# Side-chain preferences of a minibinder against a Bacteroidia galectin

A tryptophan on a β-strand marks this site on a galectin from Bacteroidia, alongside a proline-rich loop and a short helical stretch. The starting design, a helical minibinder of 91 residues, meets the site mainly through its fourth helix.

Target sequence: MVLSFNQNFPEKIINGTKIHTIHQDTTGRWKAGMKIQFATGARTEAYNQFHEAECTGVQDIEIRYTDMRGAVEIYIDGKHLGTWHRFMPPRSVNVADVLRLAVNDGFEGVTEFLNWFQRDFKGKVIHWTDVRY

Starting design: MDEEIVKKIIKIIKEFQKQLDKIEKKGKGNKDTKKFKKVSKKIVKAHEEGDYDKLIESLQELLSINVGSIGDFELIRLFSKIERLYYELMD

Predicted complex (target, then binder):
Amino acid sequence: MVLSFNQNFPEKIINGTKIHTIHQDTTGRWKAGMKIQFATGARTEAYNQFHEAECTGVQDIEIRYTDMRGAVEIYIDGKHLGTWHRFMPPRSVNVADVLRLAVNDGFEGVTEFLNWFQRDFKGKVIHWTDVRY
Amino acid sequence: MDEEIVKKIIKIIKEFQKQLDKIEKKGKGNKDTKKFKKVSKKIVKAHEEGDYDKLIESLQELLSINVGSIGDFELIRLFSKIERLYYELMD
Repeated sequence: MVLSFNQNFPEKIINGTKIHTIHQDTTGRWKAGMKIQFATGARTEAYNQFHEAECTGVQDIEIRYTDMRGAVEIYIDGKHLGTWHRFMPPRSVNVADVLRLAVNDGFEGVTEFLNWFQRDFKGKVIHWTDVRY
Repeated sequence: MDEEIVKKIIKIIKEFQKQLDKIEKKGKGNKDTKKFKKVSKKIVKAHEEGDYDKLIESLQELLSINVGSIGDFELIRLFSKIERLYYELMD
């Protein structure tokens, strides 16, 4: 199955700094054992497969923007991973776990990750390594 | 080593200052770019004076400013590098 990426991610996927991706996957199509075809320009004439791997597992993710002045809650498989306070750094909870998620998804840190996921989100972490949250 | 992490932070702060200057030269500055310039100068000064308490306080102040209000992707990337190094420093 094909996963399509922005042009910023191919190098990070190939060099192993991006080790999973986050998709809505509302029908639950992804599961362990499936082949992943990594591409840019999917469904266009500029289609380019640049990598292959095997899906090693899928975890549920939820990102909740709260009313509490830039607090963002992150859940993996229904369990609270951490809370990131965008404007009050000392208040953030389980910072190491949230940073690990963001960096492993190919971002420089949590602020860049949340600039990509700017609102409430429910979906799947699609893995191609044995790292889990 | 704390000193090694601090050197990395200062390097990225200087890149952040250059990016702020570019944004303002393009006429895209706002209230928050001015705050970033003021606070980033405090960070560099605290480092030059060897004042670690002021360095940490000024880093926390910088990270509390809404970088998203400026909407510059390179600035957000640099901000995120500073952010990650700050948490590494505080670990």

All structures and changes in binding described here are computed, not measured. Each step applies one or more swaps to the binder and is compared with the best design so far, initially the starting design.

## 1. Arg77Tyr/Phe79Asp/Tyr87Ile

On the binder's fourth helix, Arg77 rests against target Glu108 and Phe79 against target Thr111. Tyr87 lies across the target's Trp84, Pro89, Val95 and Leu99, hydrogen-bonding to the Pro89 backbone. The variant ranks far worse and yields no reliable model of the complex. Placing aspartate near an acidic stretch may contribute, but the swaps cannot be separated.

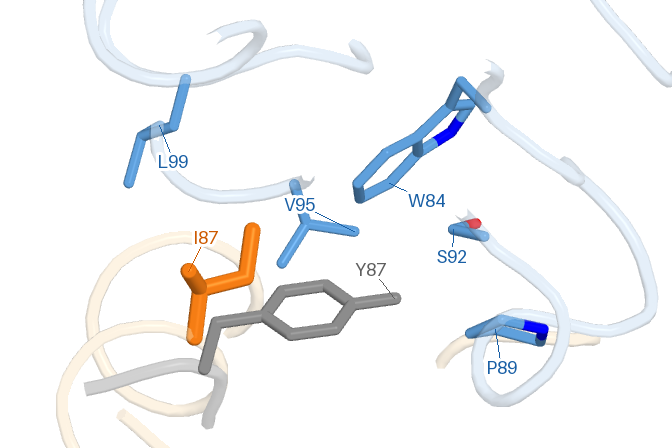
Tyr87Ile near target Trp84, Pro89 and Leu99, with the old side chain gray, the new one orange and target residues blue. Throughout, dashed lines are the polar contacts of just the one model drawn; a bond that most other predictions lack is treated as absent in the text.

## 2. Leu63Gln

Leu63, on the third helix, only grazes target Arg86 and Pro89. Glutamine here underperforms badly in silico. It grazes the same residues, while binder Asn66 gains a hydrogen bond to target Arg86 and binder Ser64 loses one to the backbone of target Phe87. These shifts hardly explain the drop; leucine may instead support the binder's own packing.

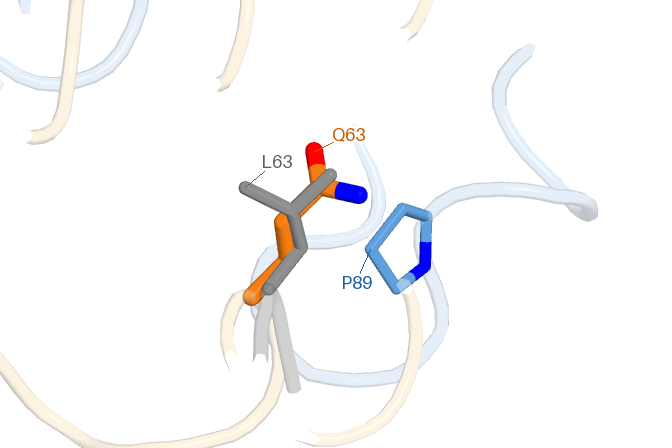
Leu63Gln beside target Pro89.

## 3. Phe79Gly/Glu83Pro/Tyr86Trp

Phe79 contacts target Thr111, and Tyr86 brushes target Pro89. Glu83 lies against target Trp84 and hydrogen-bonds to the backbone of Val110 and Thr111, as well as to the Thr111 side chain. The combination ranks far worse, with no dependable placement on the target. Glycine and proline both tend to destabilize helices, and proline cannot reproduce the glutamate's bonds.

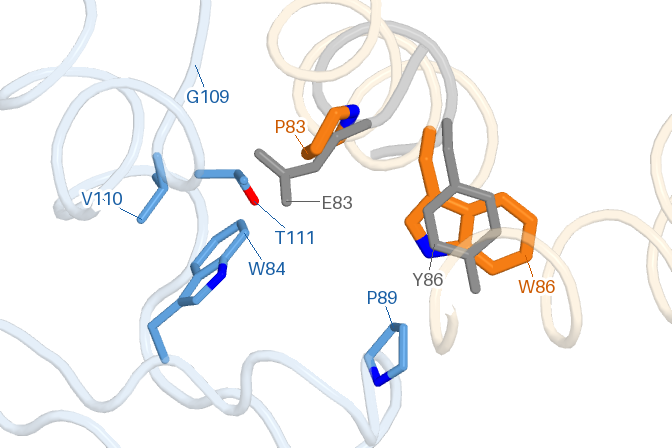
Glu83Pro/Tyr86Trp overlaid on the earlier pose, near target Trp84, Pro89, Val110 and Thr111.

## 4. Phe79Ile

This swap replaces the aromatic ring that leans on target Thr111. The ranking is essentially unchanged, and the starting design stays. Isoleucine keeps the contact, suggesting that a branched hydrophobic group serves as well as a ring. Binder Ser64 again loses its hydrogen bond, which therefore seems dispensable.

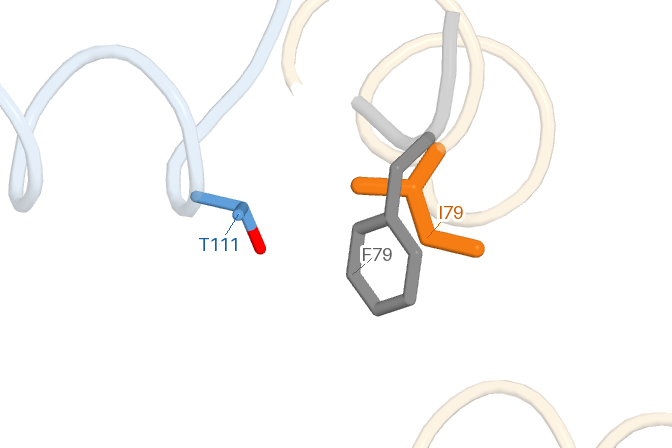
Phe79Ile next to target Thr111.

## 5. Arg84Asn

Binder Arg84 touches target Leu99 and forms both a salt bridge and a backbone hydrogen bond with target Glu108. With asparagine, the design ranks worse. The backbone bond survives, but the salt bridge and the Leu99 contact disappear. A short polar amide is probably a poor neighbour for the leucine.

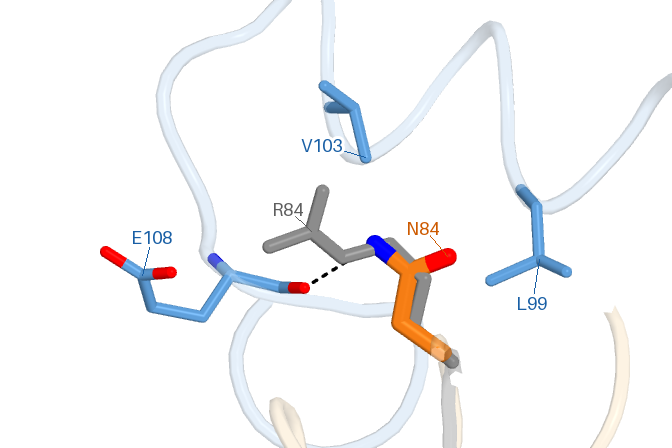
Arg84Asn among target Leu99, Val103 and Glu108.

## 6. Ser80Gln

Ser80 sits against target Glu108 and Gly109 and hydrogen-bonds to the Glu112 backbone. Glutamine ranks far worse, and no credible complex emerges. Serine fits very close to the target's main chain, where a longer side chain probably lacks room.

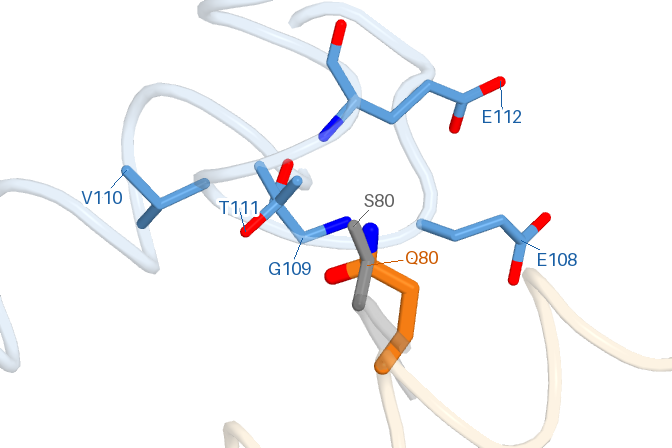
Ser80Gln beside target Glu108, Gly109 and Glu112.

## 7. Glu83Asp

Here the glutamate that bonds to target Val110 and Thr111 loses one methylene group but keeps its charge. The variant underperforms heavily in silico and cannot be placed with confidence. Backbone amides at the start of a helix, as here, are good partners for a carboxylate, and aspartate is probably too short to reach them.

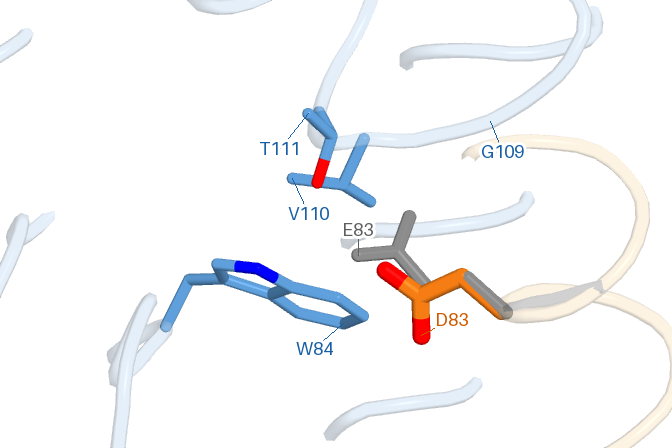
Glu83Asp superimposed on the earlier pose, with target Trp84, Val110 and Thr111.

## 8. Tyr87Ser

Serine replaces the large ring spanning the target's Trp84, Pro89, Val95 and Leu99. The design ranks about level and is not adopted. Ser87 touches only target Pro90. Binder Gln60, Arg77 and Glu83 pick up contacts with target Pro89, Glu112 and Pro90 respectively, although the Glu83 bond to Val110 and the Ser64 bond are lost. The tyrosine seems less important than its broad footprint suggests.

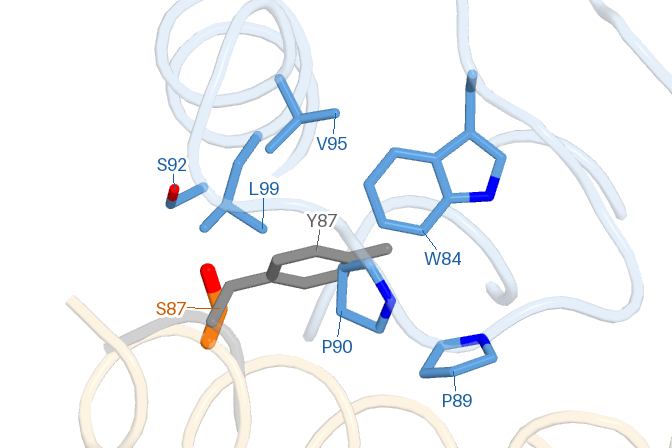
Tyr87Ser near target Trp84, Pro89, Pro90 and Leu99.

## 9. Leu63Met/Glu83Gln/Arg84Tyr

Leu63 skims the target's proline-rich loop, Glu83 bonds to target Val110 and Thr111, and Arg84 pairs with target Glu108. Together these swaps rank far worse, leaving the binder's position unresolved. Glutamine has the reach of glutamate without its charge, a plausible liability, though either other swap could be responsible.

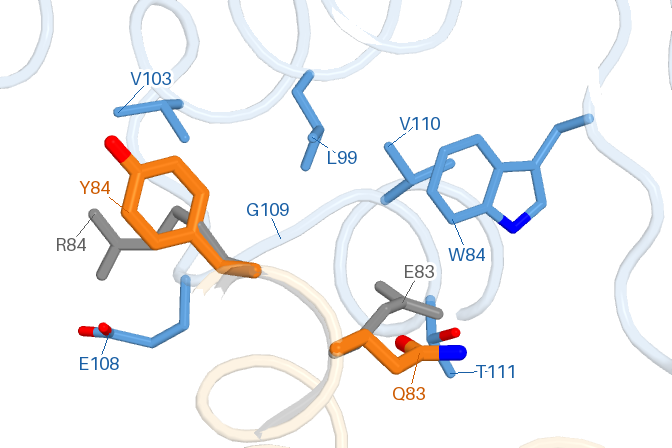
Glu83Gln/Arg84Tyr laid onto the earlier pose, near target Trp84, Leu99, Glu108 and Thr111.

## 10. Arg77Lys/Phe79Met/Arg84Ile

Both arginines contact target Glu108, Arg84 also reaches target Leu99, and Phe79 meets target Thr111. This variant ranks far worse. Lys77 touches target Glu108 and Glu112, Met79 scarcely reaches Thr111, and Ile84 keeps Leu99 without the salt bridge. Binder Lys81 and Tyr87 also part from target Glu108 and Leu99 respectively. Several small losses may add up, with no single swap clearly to blame.

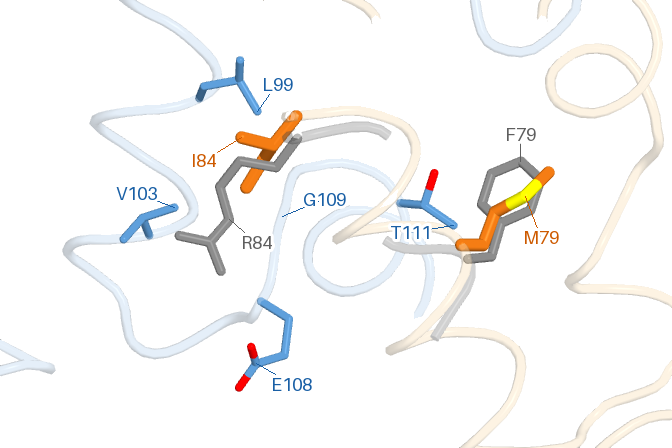
Arg84Ile/Phe79Met with target Leu99, Glu108 and Thr111.

## 11. Gln60Arg/Phe79Ile/Glu83Asp

Gln60 lightly touches target Pro89 and Pro90, while Phe79 and Glu83 both engage target Thr111. The result is a large underperformance in silico. Arg60 only skims Pro89, and Ile79 keeps its contact. Asp83 still meets target Trp84 but makes none of the glutamate's hydrogen bonds, and binder Arg84 loses its salt bridge. Given steps 4 and 7, the aspartate is the likeliest cause.

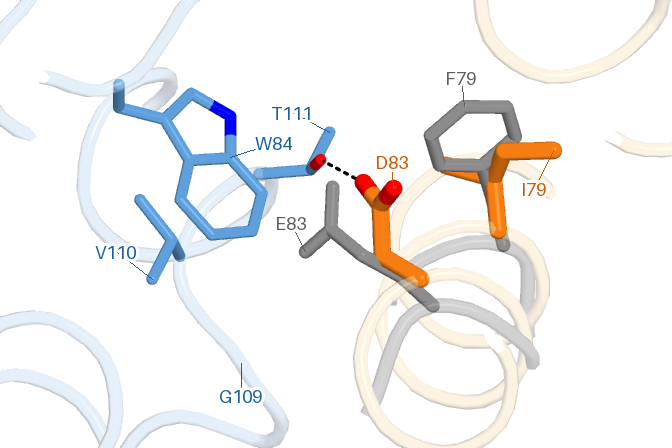
Glu83Asp/Phe79Ile near target Trp84, Val110 and Thr111.

## 12. Arg84Val

A small branched side chain replaces the arginine that touches target Leu99 and pairs with target Glu108. The variant ranks better and becomes the best design so far. Val84 only brushes target Leu99, Glu108 and Gly109. Binder Gln60, Arg77 and Glu83 gain the same contacts as in step 8, while Tyr87 leaves target Trp84 and loses its bond to Pro89.

The salt bridge is thus not required. A compact nonpolar group may let the helix settle more favorably than polar asparagine does, although the contacts alone do not explain the gain. The similar isoleucine was tried only alongside other swaps.

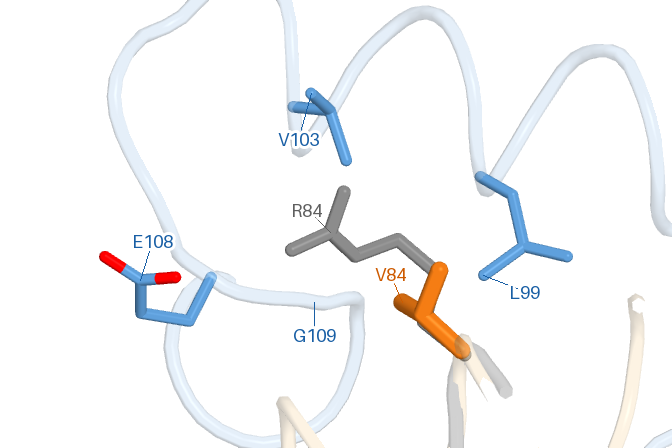
Arg84Val among target Leu99, Glu108 and Gly109.

## 13. Gln60Val/Phe73Met/Arg77Gln

In the Val84 design, Gln60 rests on target Pro89, Phe73 grazes target Asn115, and Arg77 contacts target Glu108 and Glu112. The swaps leave the ranking about where it was and are not kept. Val60 shifts to target Pro90, Met73 stays peripheral, and Gln77 adds a hydrogen bond to Glu112. These positions appear tolerant, unless gains and losses cancel.

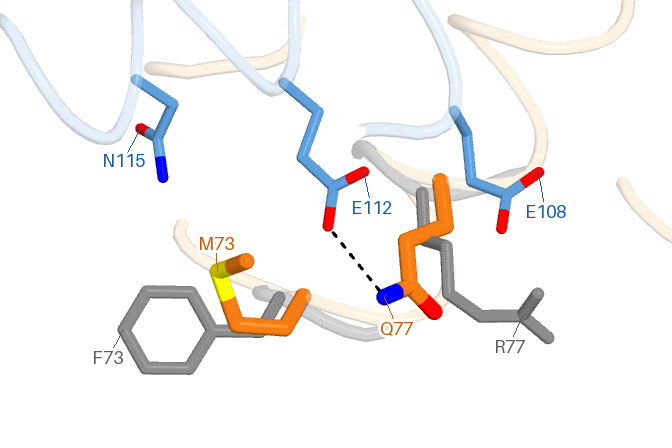
Arg77Gln/Phe73Met beside target Glu108, Glu112 and Asn115.

## 14. Asn66Asp

Asn66, in the loop before the binder's fourth helix, lies against target Phe87. Its acidic counterpart ranks far worse. Asp66 keeps the contact, but those gained by binder Gln60, Arg77 and Glu83 in step 12 vanish. Partly shielding a negative charge against an aromatic ring may be costly.

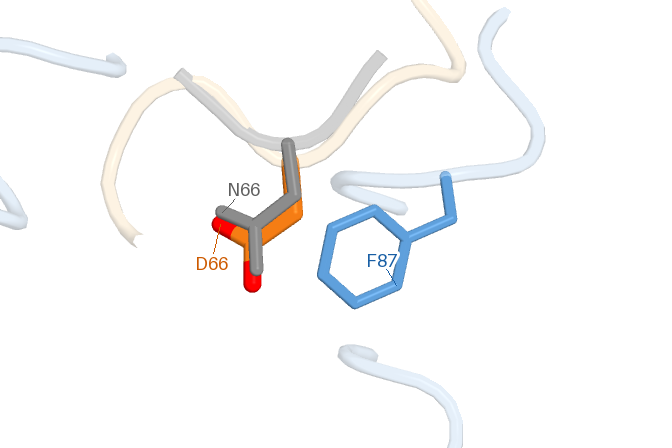
Asn66Asp against target Phe87.

## 15. Ser80Phe

A bulky ring replaces the serine tucked against target Glu108, Gly109 and the Glu112 backbone. In silico the variant underperforms by a wide margin, and no trustworthy pose is found. Since polar glutamine fared similarly, size is the likely common problem, along with loss of the hydroxyl.

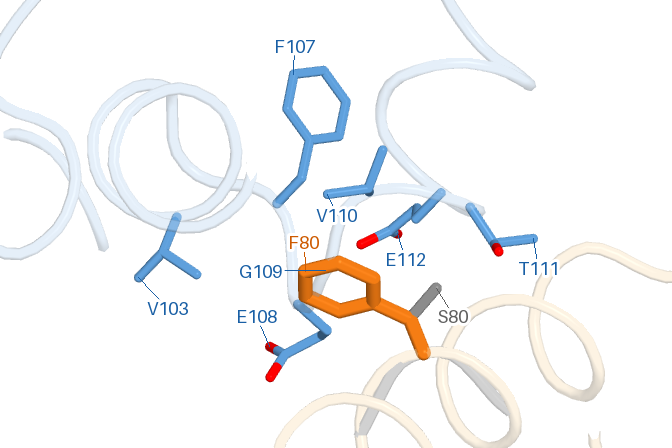
Ser80Phe overlaid on the earlier pose, among target residues Phe107 to Glu112.

## 16. Gln60Asp/Gly68Met/Tyr87Val

Gln60 touches target Pro89, and Gly68, in a loop, has no consistent partner. Tyr87 now lies along the target's Pro90, Arg91, Ser92, Val95, Ala96 and Leu99. This variant outperforms the best design so far in silico, and all its swaps are carried forward with Val84.

Asp60 keeps Pro89 and forms a salt bridge with target Arg91, Met68 reaches target Asn115, and Val87 retains Pro90 and Leu99. Binder Tyr86 also gains a hydrogen bond to Arg91. Charge pairing and added packing at the edges of the site could both help, but no swap can be credited alone.

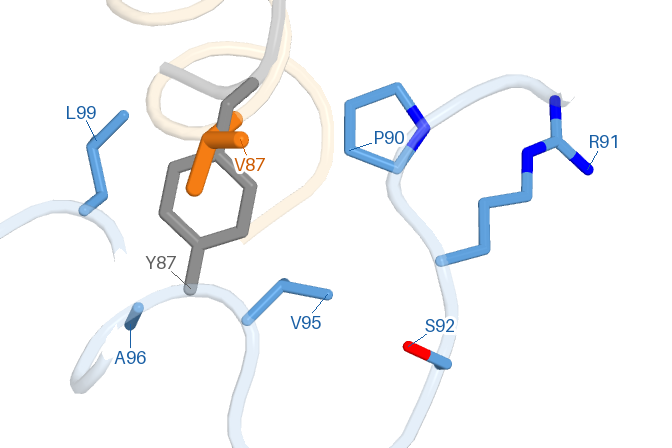
Tyr87Val near target Pro90, Arg91 and Leu99.

## 17. Ser80Asn/Lys81Asn/Tyr86Glu

Ser80 bonds to the backbone of target Glu112, Lys81 contacts target Glu108, and Tyr86 covers target Pro89 and Pro90 while bonding to Arg91. The variant ranks far worse, without a reliable bound arrangement. Enlarging Ser80 fits the earlier pattern, though losing the lysine's charge or the tyrosine's ring may also matter.

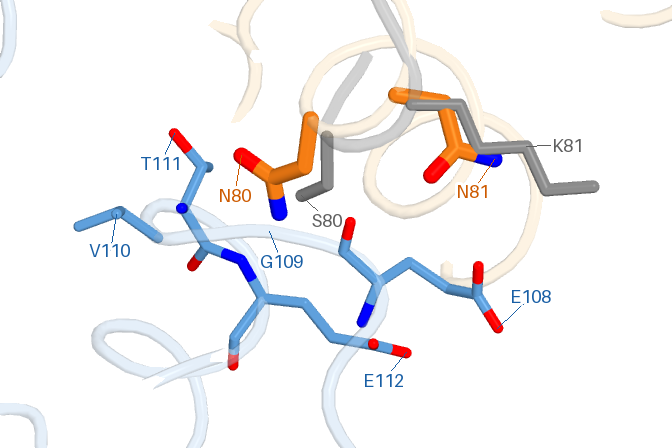
Ser80Asn/Lys81Asn laid onto the earlier pose, beside target residues Glu108 to Glu112.

## 18. Ile56Leu/Leu63Arg/Glu83Ile

Ile56 just reaches target Arg91, Leu63 skirts the target loop from Arg86 to Pro90, and Glu83 bonds to target Val110 and Thr111. A steep underperformance in silico follows, and the binder's placement becomes uncertain. Isoleucine cannot make the glutamate's hydrogen bonds, and arginine puts a charge where even glutamine fared badly, so either could suffice.

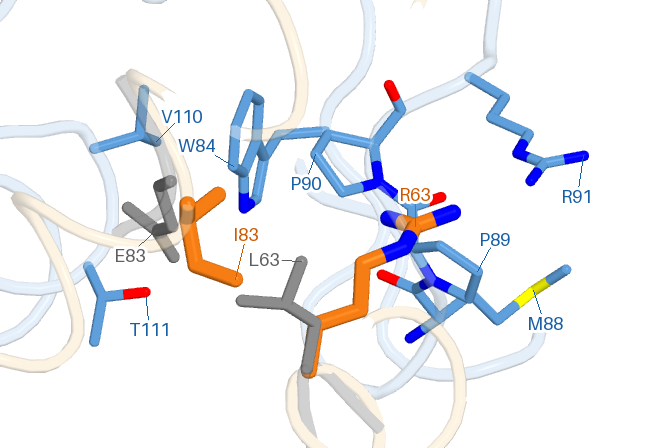
Leu63Arg/Glu83Ile superimposed on the earlier pose, near target Trp84, Pro89, Val110 and Thr111.

## 19. Asp60Leu/Phe73Trp/Lys81Glu

Asp60 pairs with target Arg91, Phe73 brushes target Asn115, and Lys81 lies against target Glu108. The combination ranks far worse and gives no convincing complex. Leucine cannot form the salt bridge, and Glu81 would face a like charge, but the individual effects remain unknown.

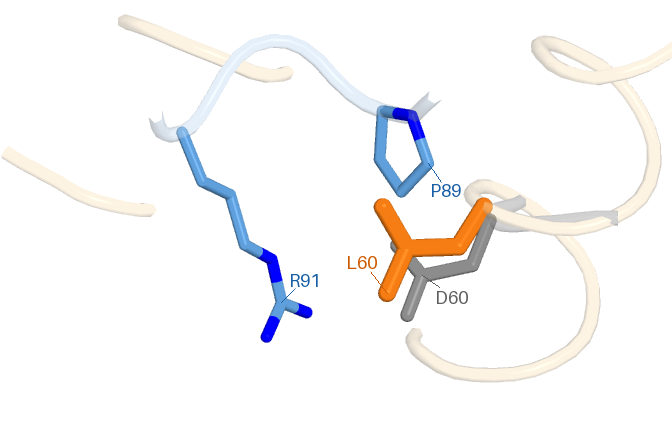
Asp60Leu overlaid on the earlier pose, with target Pro89 and Arg91.

## What the target asks of a binder

The best design overall comes from step 16 and carries Gln60Asp/Gly68Met/Arg84Val/Tyr87Val. It ranks better than the starting design, and its interface is predicted with confidence.

Final design: MDEEIVKKIIKIIKEFQKQLDKIEKKGKGNKDTKKFKKVSKKIVKAHEEGDYDKLIESLDELLSINVMSIGDFELIRLFSKIEVLYVELMD

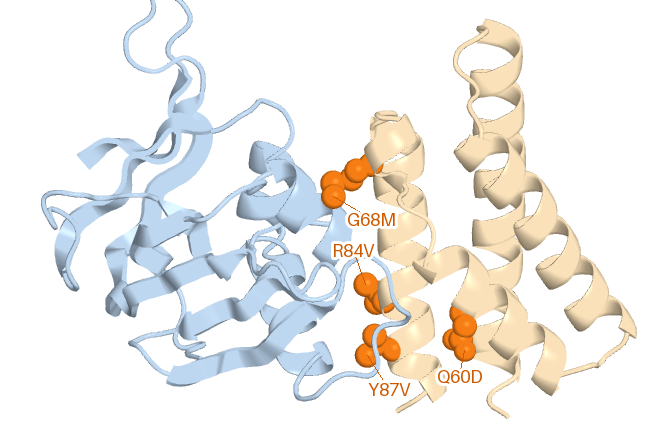
The final complex, with the target pale blue, the binder pale orange and side chains that differ from the start as orange spheres.

The predictions favor an interface anchored by binder Ser80 and Glu83, which bond to the target backbone from Val110 to Glu112. Position 80 appears to need a small hydroxyl-bearing side chain, and position 83 a carboxylate with the full reach of glutamate. Binder Leu63 and neutral Asn66 are also worth keeping, despite their modest contacts.

Around this core, the models favor compact nonpolar residues near target Leu99: valine at binder position 84 and, less certainly, at 87. Position 79 accepts phenylalanine or isoleucine against target Thr111. At the edges, binder Asp60 and Tyr86 engage target Arg91, and Met68 meets target Asn115, although their separate contributions are untested.

The predictions argue against enlarging Ser80, shortening or replacing Glu83, and placing glutamine at 63, aspartate at 66 or asparagine at 84. On weaker evidence, they also discourage helix-breaking residues in the fourth helix and added negative charge facing target Glu108.